# Design review: a minibinder against a DUF7768 domain-containing protein

The binder covered a largely helical surface on its target, a DUF7768 domain-containing protein from Planctomycetota. On that surface, a hydrophobic patch of isoleucine, phenylalanine and leucine lay among acidic and basic side chains. All structures and binding effects reported here were computed, and none was measured.

Target sequence: MSVQTETSPCADSQTRLPRGTADPKPLIYIAAPYTQPDPAANTHYVLQVADALLKAGATPLVPHLSLLWHVVSPKPYDFWLAYDRELLIRCDAVMRIPGFSNGATDECRFAESLDIPVLTARSAAVDDCVRVVRHWISNREGVLT

Starting sequence of the 92-residue binder: PSEALQRFAAIVAAYHNTGDIDKALKDLGRLYRETGNPIIMMIGYDYLTSAAKGPEEAEAAMERAIRYVENNYGDDPNAKAQLAEILAILRQ

Predicted starting complex, target first:
């Protein structure tokens, strides 16, 4: 339950996250396999995770949705890479869904260079992803209280 | 050149001298947190991680930097001026 408080919620040096104001829901970038084994199946799965994260109190950002934009207006790979990084740099955390992906691994390294937390689930199962995100949200609130 | 560009030049020079990619990326991330310059961060990260792989990859990253500014800023004269200074730094 979110409660309005008189005290500042954020640690001083880590308030570079995009939400230091009245919006309590963290914006979480989902870093997950896309191309292999199947872009449509991977996107479908990530959307199931995103729905669960939304119910868990986060705002999920699903870069895989650019698939629909690419169908309408095809762009080179390096365009989408840069576009995704523009989004990621504004997020409060990265949710890394397990599975081999050079792209997702590179996104996590980019996040680490910016001191953006990378949350890694113990498996790709939806419940494991939700658990790690709920734990992280709870720890942010607990540290502040 | 701005303070952000001067500090970026120092990061690139240190990387060229030492090859320490981990320090370069930490210093770049700190520069972004302190200055908020997204053009330096995006181009710098791509260049440094590519240069760590080799000179052909470093050159490809500089070509991608041109496309990045065109795609995300169009003909904005401030962004084009920054691109020119960044490329000069990378080519030192």
């Amino acid at each position: 339950m979110s409660v309005q408080t008189e005290t500042s919620p954020c640690a001083d040096s880590q308030t570079r996250l995009p939400r230091g104001t009245a919006d309590p829901k963290p914006l979480i970038y989902i870093a997950a396999p896309y191309t292999q084994p199947d872009p449509a199946a991977n996107t479908h799965y990530v959307l199931q995770v995103a729905d669960a994260l939304l119910k868990a109190g986060a705002t999920p950002l699903v870069p895989h949705l650019s698939l629909l934009w690419h169908v309408v207006s095809p762009k080179p790979y390096d365009f989408w890479l840069a576009y995704d990084r523009e989004l990621l740099i504004r997020c409060d955390a990265v949710m890394r869904i397990p599975g081999f992906s050079n792209g997702a691994t590179d996104e996590c390294r980019f996040a680490e260079s910016l001191d953006i937390p990378v949350l890694t689930a113990r498996s790709a199962a939806v419940d494991d992803c939700v658990r790690v995100v709920r734990h992280w949200i709870s720890n942010r609130e607990g540290v502040l209280t | 050149p701005s303070e952000a560009l001067q500090r970026f030049a120092a990061i690139v020079a240190a990387y060229h001298n030492t090859g320490d990619i981990d320090k370069a990326l930490k210093d770049l991330g700190r520069l972004y947190r302190e200055t908020g310059n997204p053009i330096i961060m995006m181009i710098g990260y791509d260049y440094l991680t590519s240069a760590a792989k080799g000179p052909e990859e470093a050159e490809a990253a500089m070509e991608r930097a041109i496309r990045y500014v065109e795609n995300n800023y169009g003909d904005d004269p401030n962004a084009k001026a920054q691109l020119a200074e960044i490329l000069a730094i990378l080519r030192q």

Each mutant was made from and compared with the reference, meaning the best design up to that point.

## Isoleucine in place of Met42

Met42, in binder helix 3, lay against the target's Arg85, Glu86, Ile89 and Phe110. Given isoleucine there, predicted binding rose, and this mutant became the reference. Ile42 kept only Arg85 and Glu86 as partners, so added contact did not explain the gain. A stiffer, branched side chain may have cost less to hold in place.

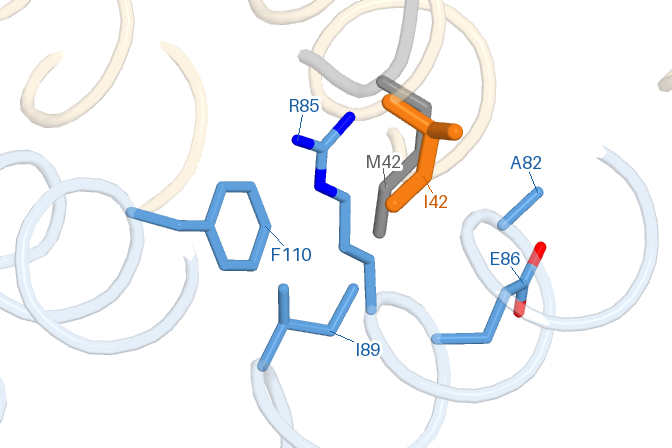
Isoleucine (orange) in place of Met42 (gray), with target residues including Arg85, Glu86, Ile89 and Phe110 in blue. These views use one predicted model apiece and draw its polar contacts as dashes; only those that persist from model to model count as bonds in the text.

## Phenylalanine in place of Tyr45

Tyr45, in binder helix 3, rested on target Arg85 and Phe110 and hydrogen-bonded to the Phe110 backbone. Engineered into the reference, phenylalanine loosened predicted binding greatly. The mutant could not be placed reliably on the target. Since only a hydroxyl had been removed, hydrogen bonding probably helped anchor the ring.

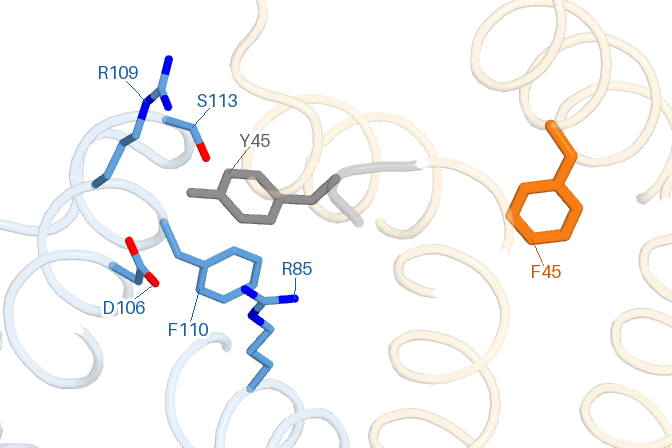
Phenylalanine in place of Tyr45, overlaid on the earlier pose beside target Arg85 and Phe110.

## Serine in place of Met41

Met41, in binder helix 3, touched target Phe110 and Leu114. With serine there, the modelled association deteriorated sharply. Ser41 only grazed target Ile89 and Leu114, probably leaving the hydrophobic patch poorly covered. Binder Tyr32 gained a hydrogen bond to the target's Ile89 backbone and binder Tyr73 met target Glu86, but the binder's Tyr45 lost its hydrogen bond and its Arg64 lost contact with target Asp78.

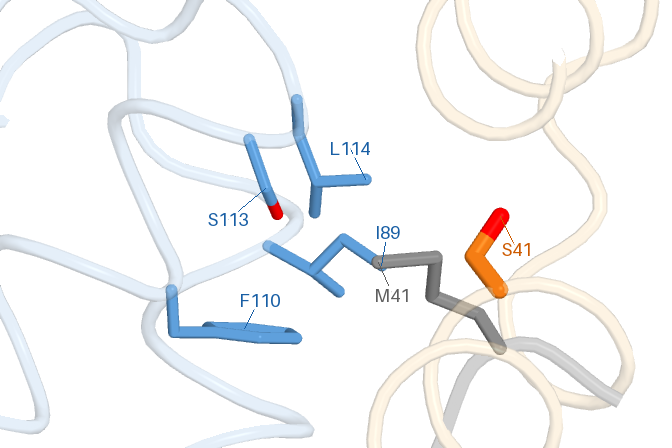
Serine in place of Met41, with target Ile89, Phe110 and Leu114.

## Lysine in place of Met62

Lysine was evaluated in place of Met62, a residue of binder helix 4 with no lasting target contact. The mutant was predicted to bind far more weakly than the reference. Lys62 also found no partner, and binder Arg64 came away from target Asp78. The new charge may have disturbed the binder's own helix packing.

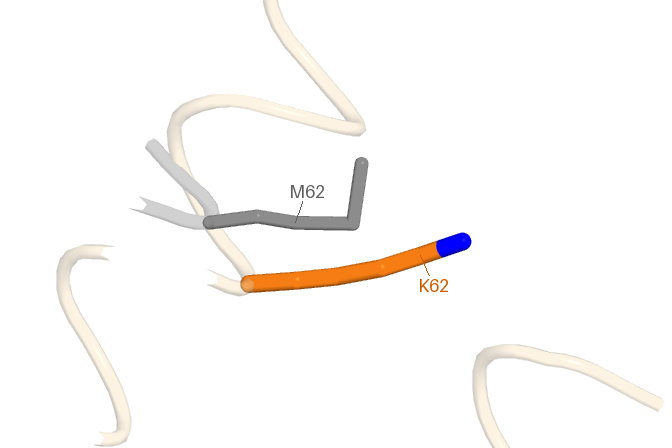
Lysine in place of Met62, with no target residue near enough to draw.

## Asparagine in place of Lys26

Lys26, in binder helix 2, had no consistent partner on the target. With asparagine there, predicted binding went down steeply. Asn26 had no partner either, so the contacts left this loss unexplained.

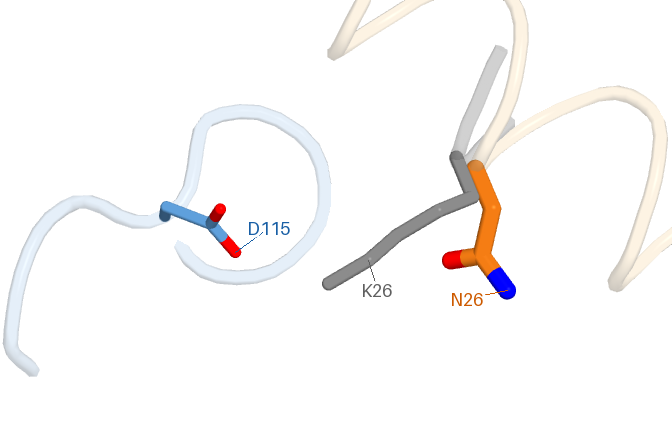
Asparagine in place of Lys26, with target Asp115.

## Asparagine in place of Arg33

Arg33, in binder helix 2, lay against target Asp115 and formed a salt bridge with it. Given asparagine instead, predicted binding stayed about level, and the reference was kept. Asn33 hydrogen-bonded to the backbone of target Leu114, and binder Tyr45 gained a hydrogen bond to target Asp106. These may have offset the missing salt bridge.

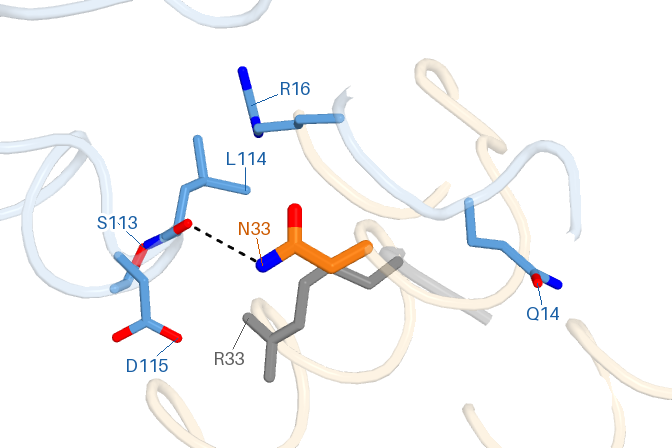
Asparagine in place of Arg33, with target residues including Leu114 and Asp115.

## Leucine in place of Tyr45

Leucine replaced the binder's Tyr45, which had engaged target Arg85 and Phe110. This mutation loosened predicted binding severely, and no dependable bound arrangement emerged. Leucine has neither a ring nor a polar group, suggesting that hydrophobicity alone was insufficient here.

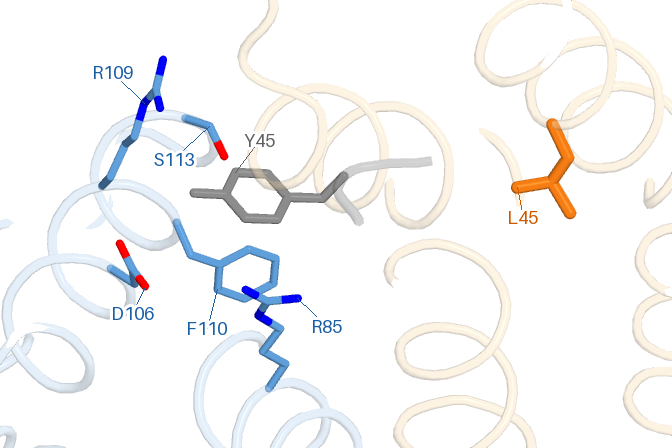
Leucine in place of Tyr45, overlaid on the earlier pose beside target Arg85 and Phe110.

## Histidine in place of Lys26

Histidine was substituted for binder Lys26, which lay outside the stable contacts. The computed association deteriorated markedly. His26 did not engage the target either. Histidine is mostly uncharged at neutral pH, so loss of positive charge was a possible cause shared with asparagine.

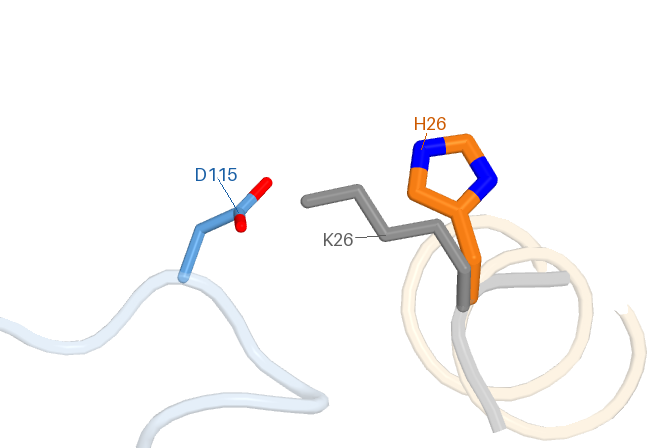
Histidine in place of Lys26, with target Asp115.

## Arginine in place of Lys26

Arginine, also positively charged, was evaluated at the same noncontacting binder position. This mutant was predicted to bind more weakly than the reference. Arg26 formed no lasting contact, and binder Ile42 lost touch with target Glu86. The loss was smaller than with asparagine or histidine, hinting that charge supplied part of what lysine offered.

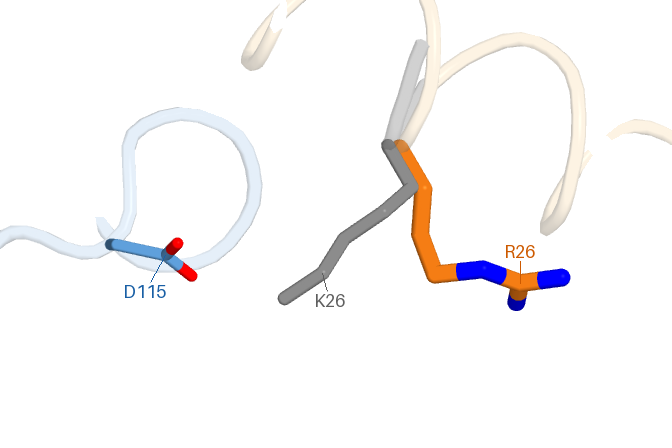
Arginine in place of Lys26, with target Asp115.

## Proline in place of Ile21

Ile21, in binder helix 2, only brushed target Arg109. With proline there, predicted binding roughly stayed put, and the mutation was not carried forward. Pro21 had no regular target partner, while binder Tyr45 switched its hydrogen bond from the target's Phe110 backbone to Asp106. Proline was probably tolerated because it sat near the start of the helix, where its missing backbone NH matters little.

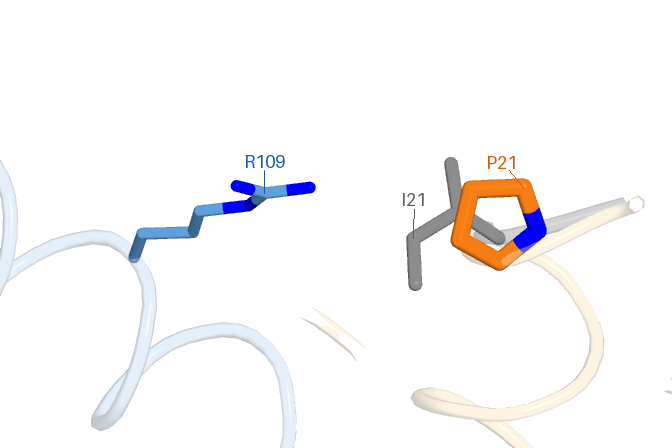
Proline in place of Ile21, with target Arg109.

## Glutamine in place of Gly29

Gly29, in binder helix 2, made glancing contact with target Ser113 and Leu114. Given glutamine there, predicted binding dropped sharply, and the binder's position on the target became uncertain. Glycine likely allowed a close approach that a long side chain obstructed.

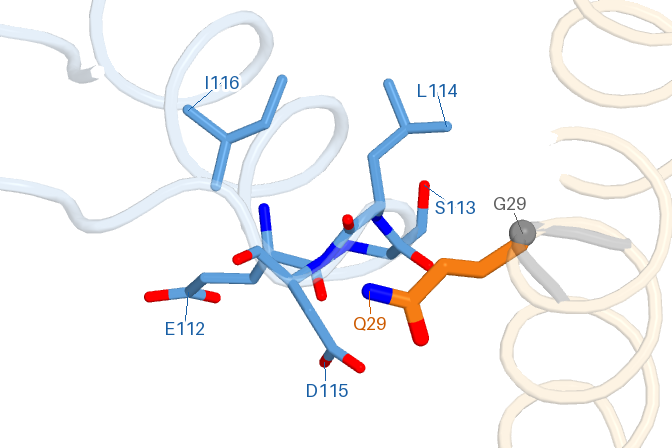
Glutamine in place of Gly29, overlaid on the earlier pose beside target Ser113 and Leu114.

## Valine in place of Arg67

Arg67, in binder helix 4, formed a salt bridge with target Asp78. Engineered into the reference, valine loosened predicted binding greatly. Val67 made no sustained contact with the target. Loss of the charge pair was the likely cause, perhaps compounded by valine's low helix propensity.

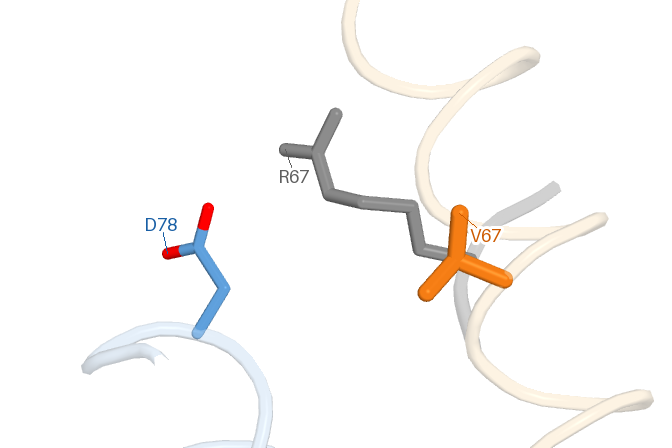
Valine in place of Arg67, with target Asp78.

## Threonine in place of Lys26

Threonine replaced binder Lys26, which had no regular target contact. The modelled association deteriorated badly. Thr26 remained unengaged, and binder Ile42 parted from target Glu86. Every neutral replacement had fared worse than arginine, consistent with a longer-range attraction, possibly to target Asp115, although no contact established this.

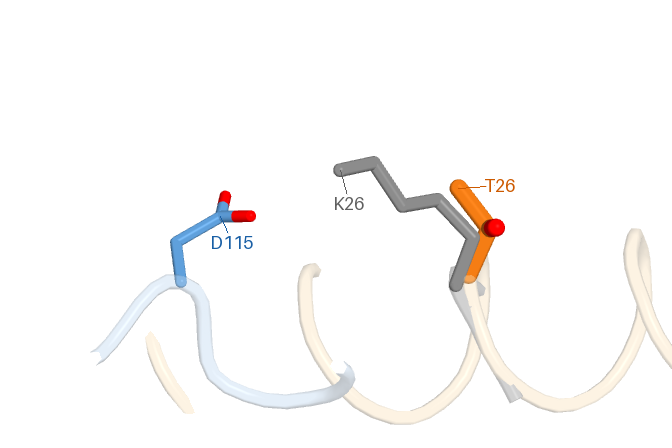
Threonine in place of Lys26, with target Asp115.

## Arginine in place of Met41

Arginine was evaluated in place of binder Met41, which had covered target Phe110 and Leu114. The mutant was predicted to bind far more weakly, and yielded no trustworthy model of the complex. Taken with serine, this suggested that the patch needed a side chain that was nonpolar as well as long.

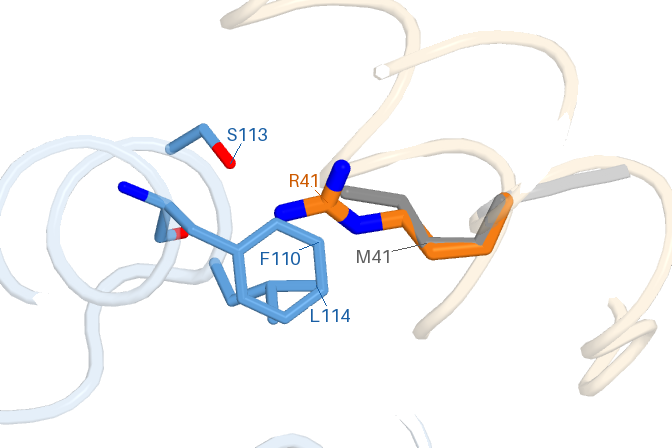
Arginine in place of Met41, overlaid on the earlier pose beside target Phe110 and Leu114.

## Phenylalanine in place of Asn72

Asn72, in binder helix 4, had no persistent contact with the target. With phenylalanine there, predicted binding went up greatly, and this mutant, which retained Ile42, became the reference. The ring settled against target Phe79, Ala82, Tyr83 and Glu86, while binder Tyr45 gained hydrogen bonds to the backbone and side chain of target Asp106. The gain probably came from burying a partly aromatic surface that the small, polar asparagine had left uncovered.

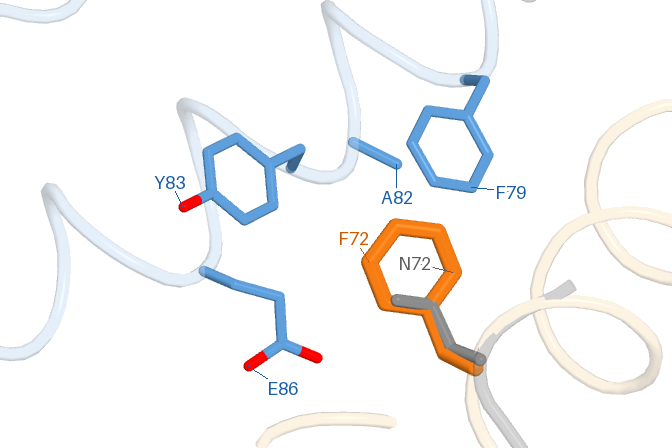
Phenylalanine in place of Asn72, with target Phe79, Ala82, Tyr83 and Glu86.

## Phenylalanine in place of Tyr45, alongside Phe72

Binder Tyr45 now lay against target Arg85 and Phe110 and hydrogen-bonded to target Asp106. Given phenylalanine in this setting, predicted binding dropped steeply. Again no reliable complex emerged, so the binder's Phe72 apparently could not compensate for the missing hydroxyl.

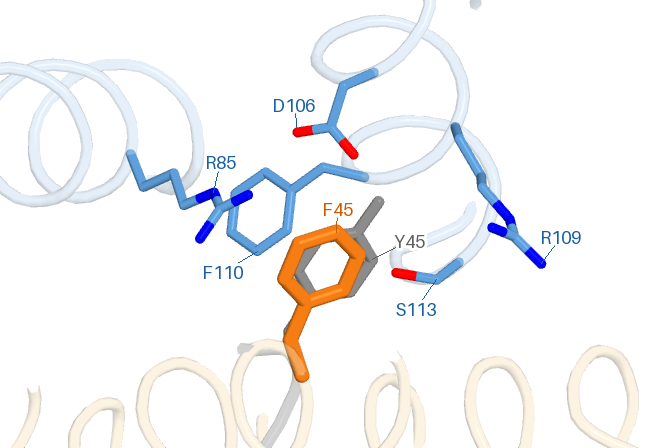
Phenylalanine in place of Tyr45, overlaid on the earlier pose beside target Arg85, Asp106 and Phe110.

## Valine in place of Tyr45

Valine replaced binder Tyr45, the partner of target Arg85, Asp106 and Phe110. Built into the reference, it loosened predicted binding severely and left the docking uncertain. Valine presumably lacked both the reach to fill the site and a polar group to secure it.

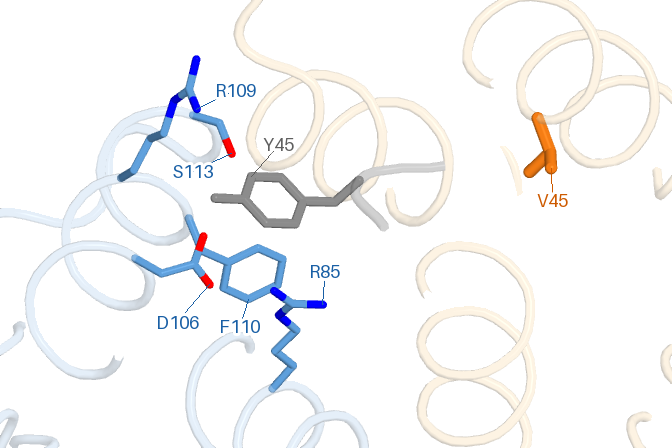
Valine in place of Tyr45, overlaid on the earlier pose beside target Arg85, Asp106 and Phe110.

## Tryptophan in place of Tyr45

Tryptophan put a larger ring where binder Tyr45 had met target Arg85, Asp106 and Phe110. The computed association seemed to hold, and the reference kept its tyrosine. Trp45 lay against target Arg85, Arg109 and Phe110 and hydrogen-bonded to target Ser113, while binder Asp46 lost its salt bridge with target Arg85. Alone among the replacements tried here, tryptophan shared tyrosine's combination of an aromatic ring and a hydrogen-bond donor, which likely explained the tolerance.

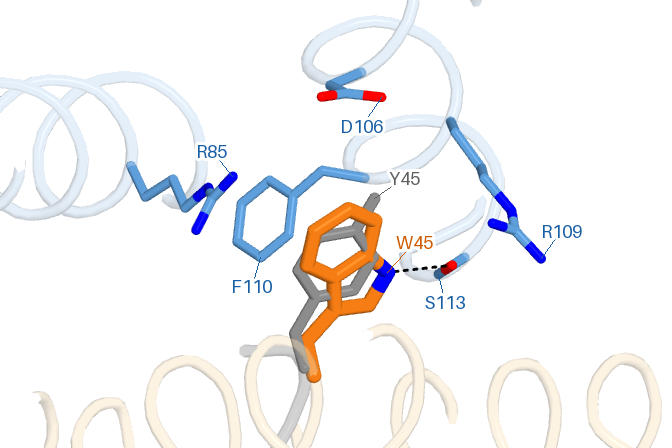
Tryptophan in place of Tyr45, with target Arg85, Arg109, Phe110 and Ser113.

## Serine in place of Arg64

Serine was evaluated in place of Arg64, which leaned on target Asp78 from binder helix 4. The mutant was predicted to bind far more weakly than the reference. Ser64 scarcely reached Asp78, and binder Tyr45 lost its hydrogen bond to the side chain of target Asp106. Arginine's length and charge probably suited this acidic spot.

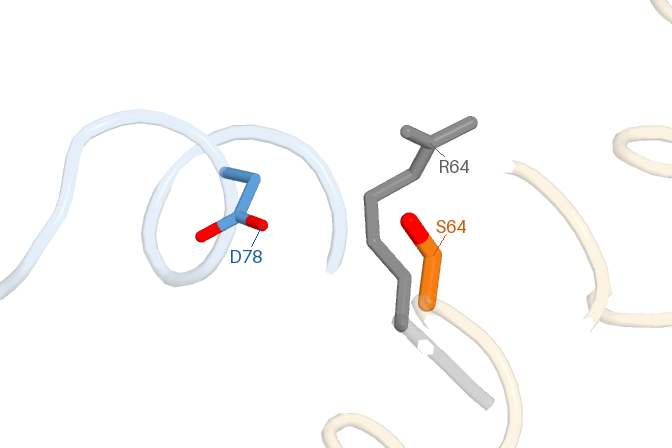
Serine in place of Arg64, with target Asp78.

## The final design

The best design carried isoleucine in place of Met42 and phenylalanine in place of Asn72, and was predicted to bind far better than the starting design.

Final sequence: PSEALQRFAAIVAAYHNTGDIDKALKDLGRLYRETGNPIIMIIGYDYLTSAAKGPEEAEAAMERAIRYVENFYGDDPNAKAQLAEILAILRQ

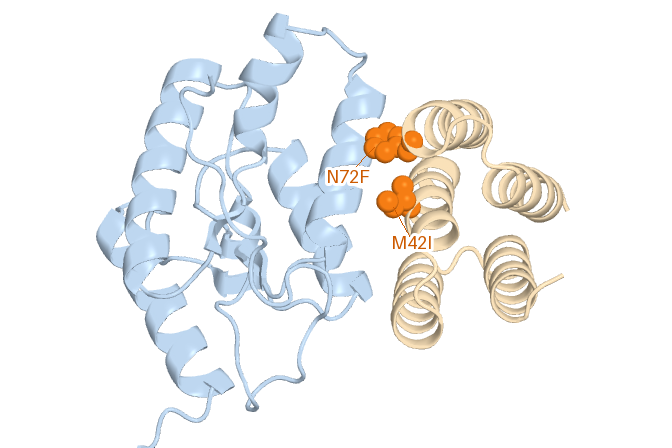
The final complex, with the target in pale blue, the binder in pale orange, and the binder's Ile42 and Phe72 side chains as orange spheres.

## What the target wanted from a binder

On binder helix 3, the predictions favored an aromatic hydrogen-bond donor at position 45, either tyrosine or tryptophan, against target Arg85 and Phe110. They also favored the long, nonpolar Met41 over target Phe110 and Leu114, and isoleucine rather than methionine at position 42. On helix 4, they favored phenylalanine at position 72 against target Phe79, Ala82 and Tyr83, and arginines at positions 64 and 67 facing target Asp78. The binder's Tyr32, Asp46, Tyr68 and Asn71 completed the interface but were never varied.

The predictions argued against side chains unable to hydrogen-bond at binder position 45, polar or charged ones at 41, added bulk at Gly29, and short, neutral ones at 64 or 67. Binder positions 21 and 33 each tolerated the one change tried. Lying outside the contacts did not make a position safe to change, as every tested replacement of the binder's Lys26 or Met62 weakened predicted binding.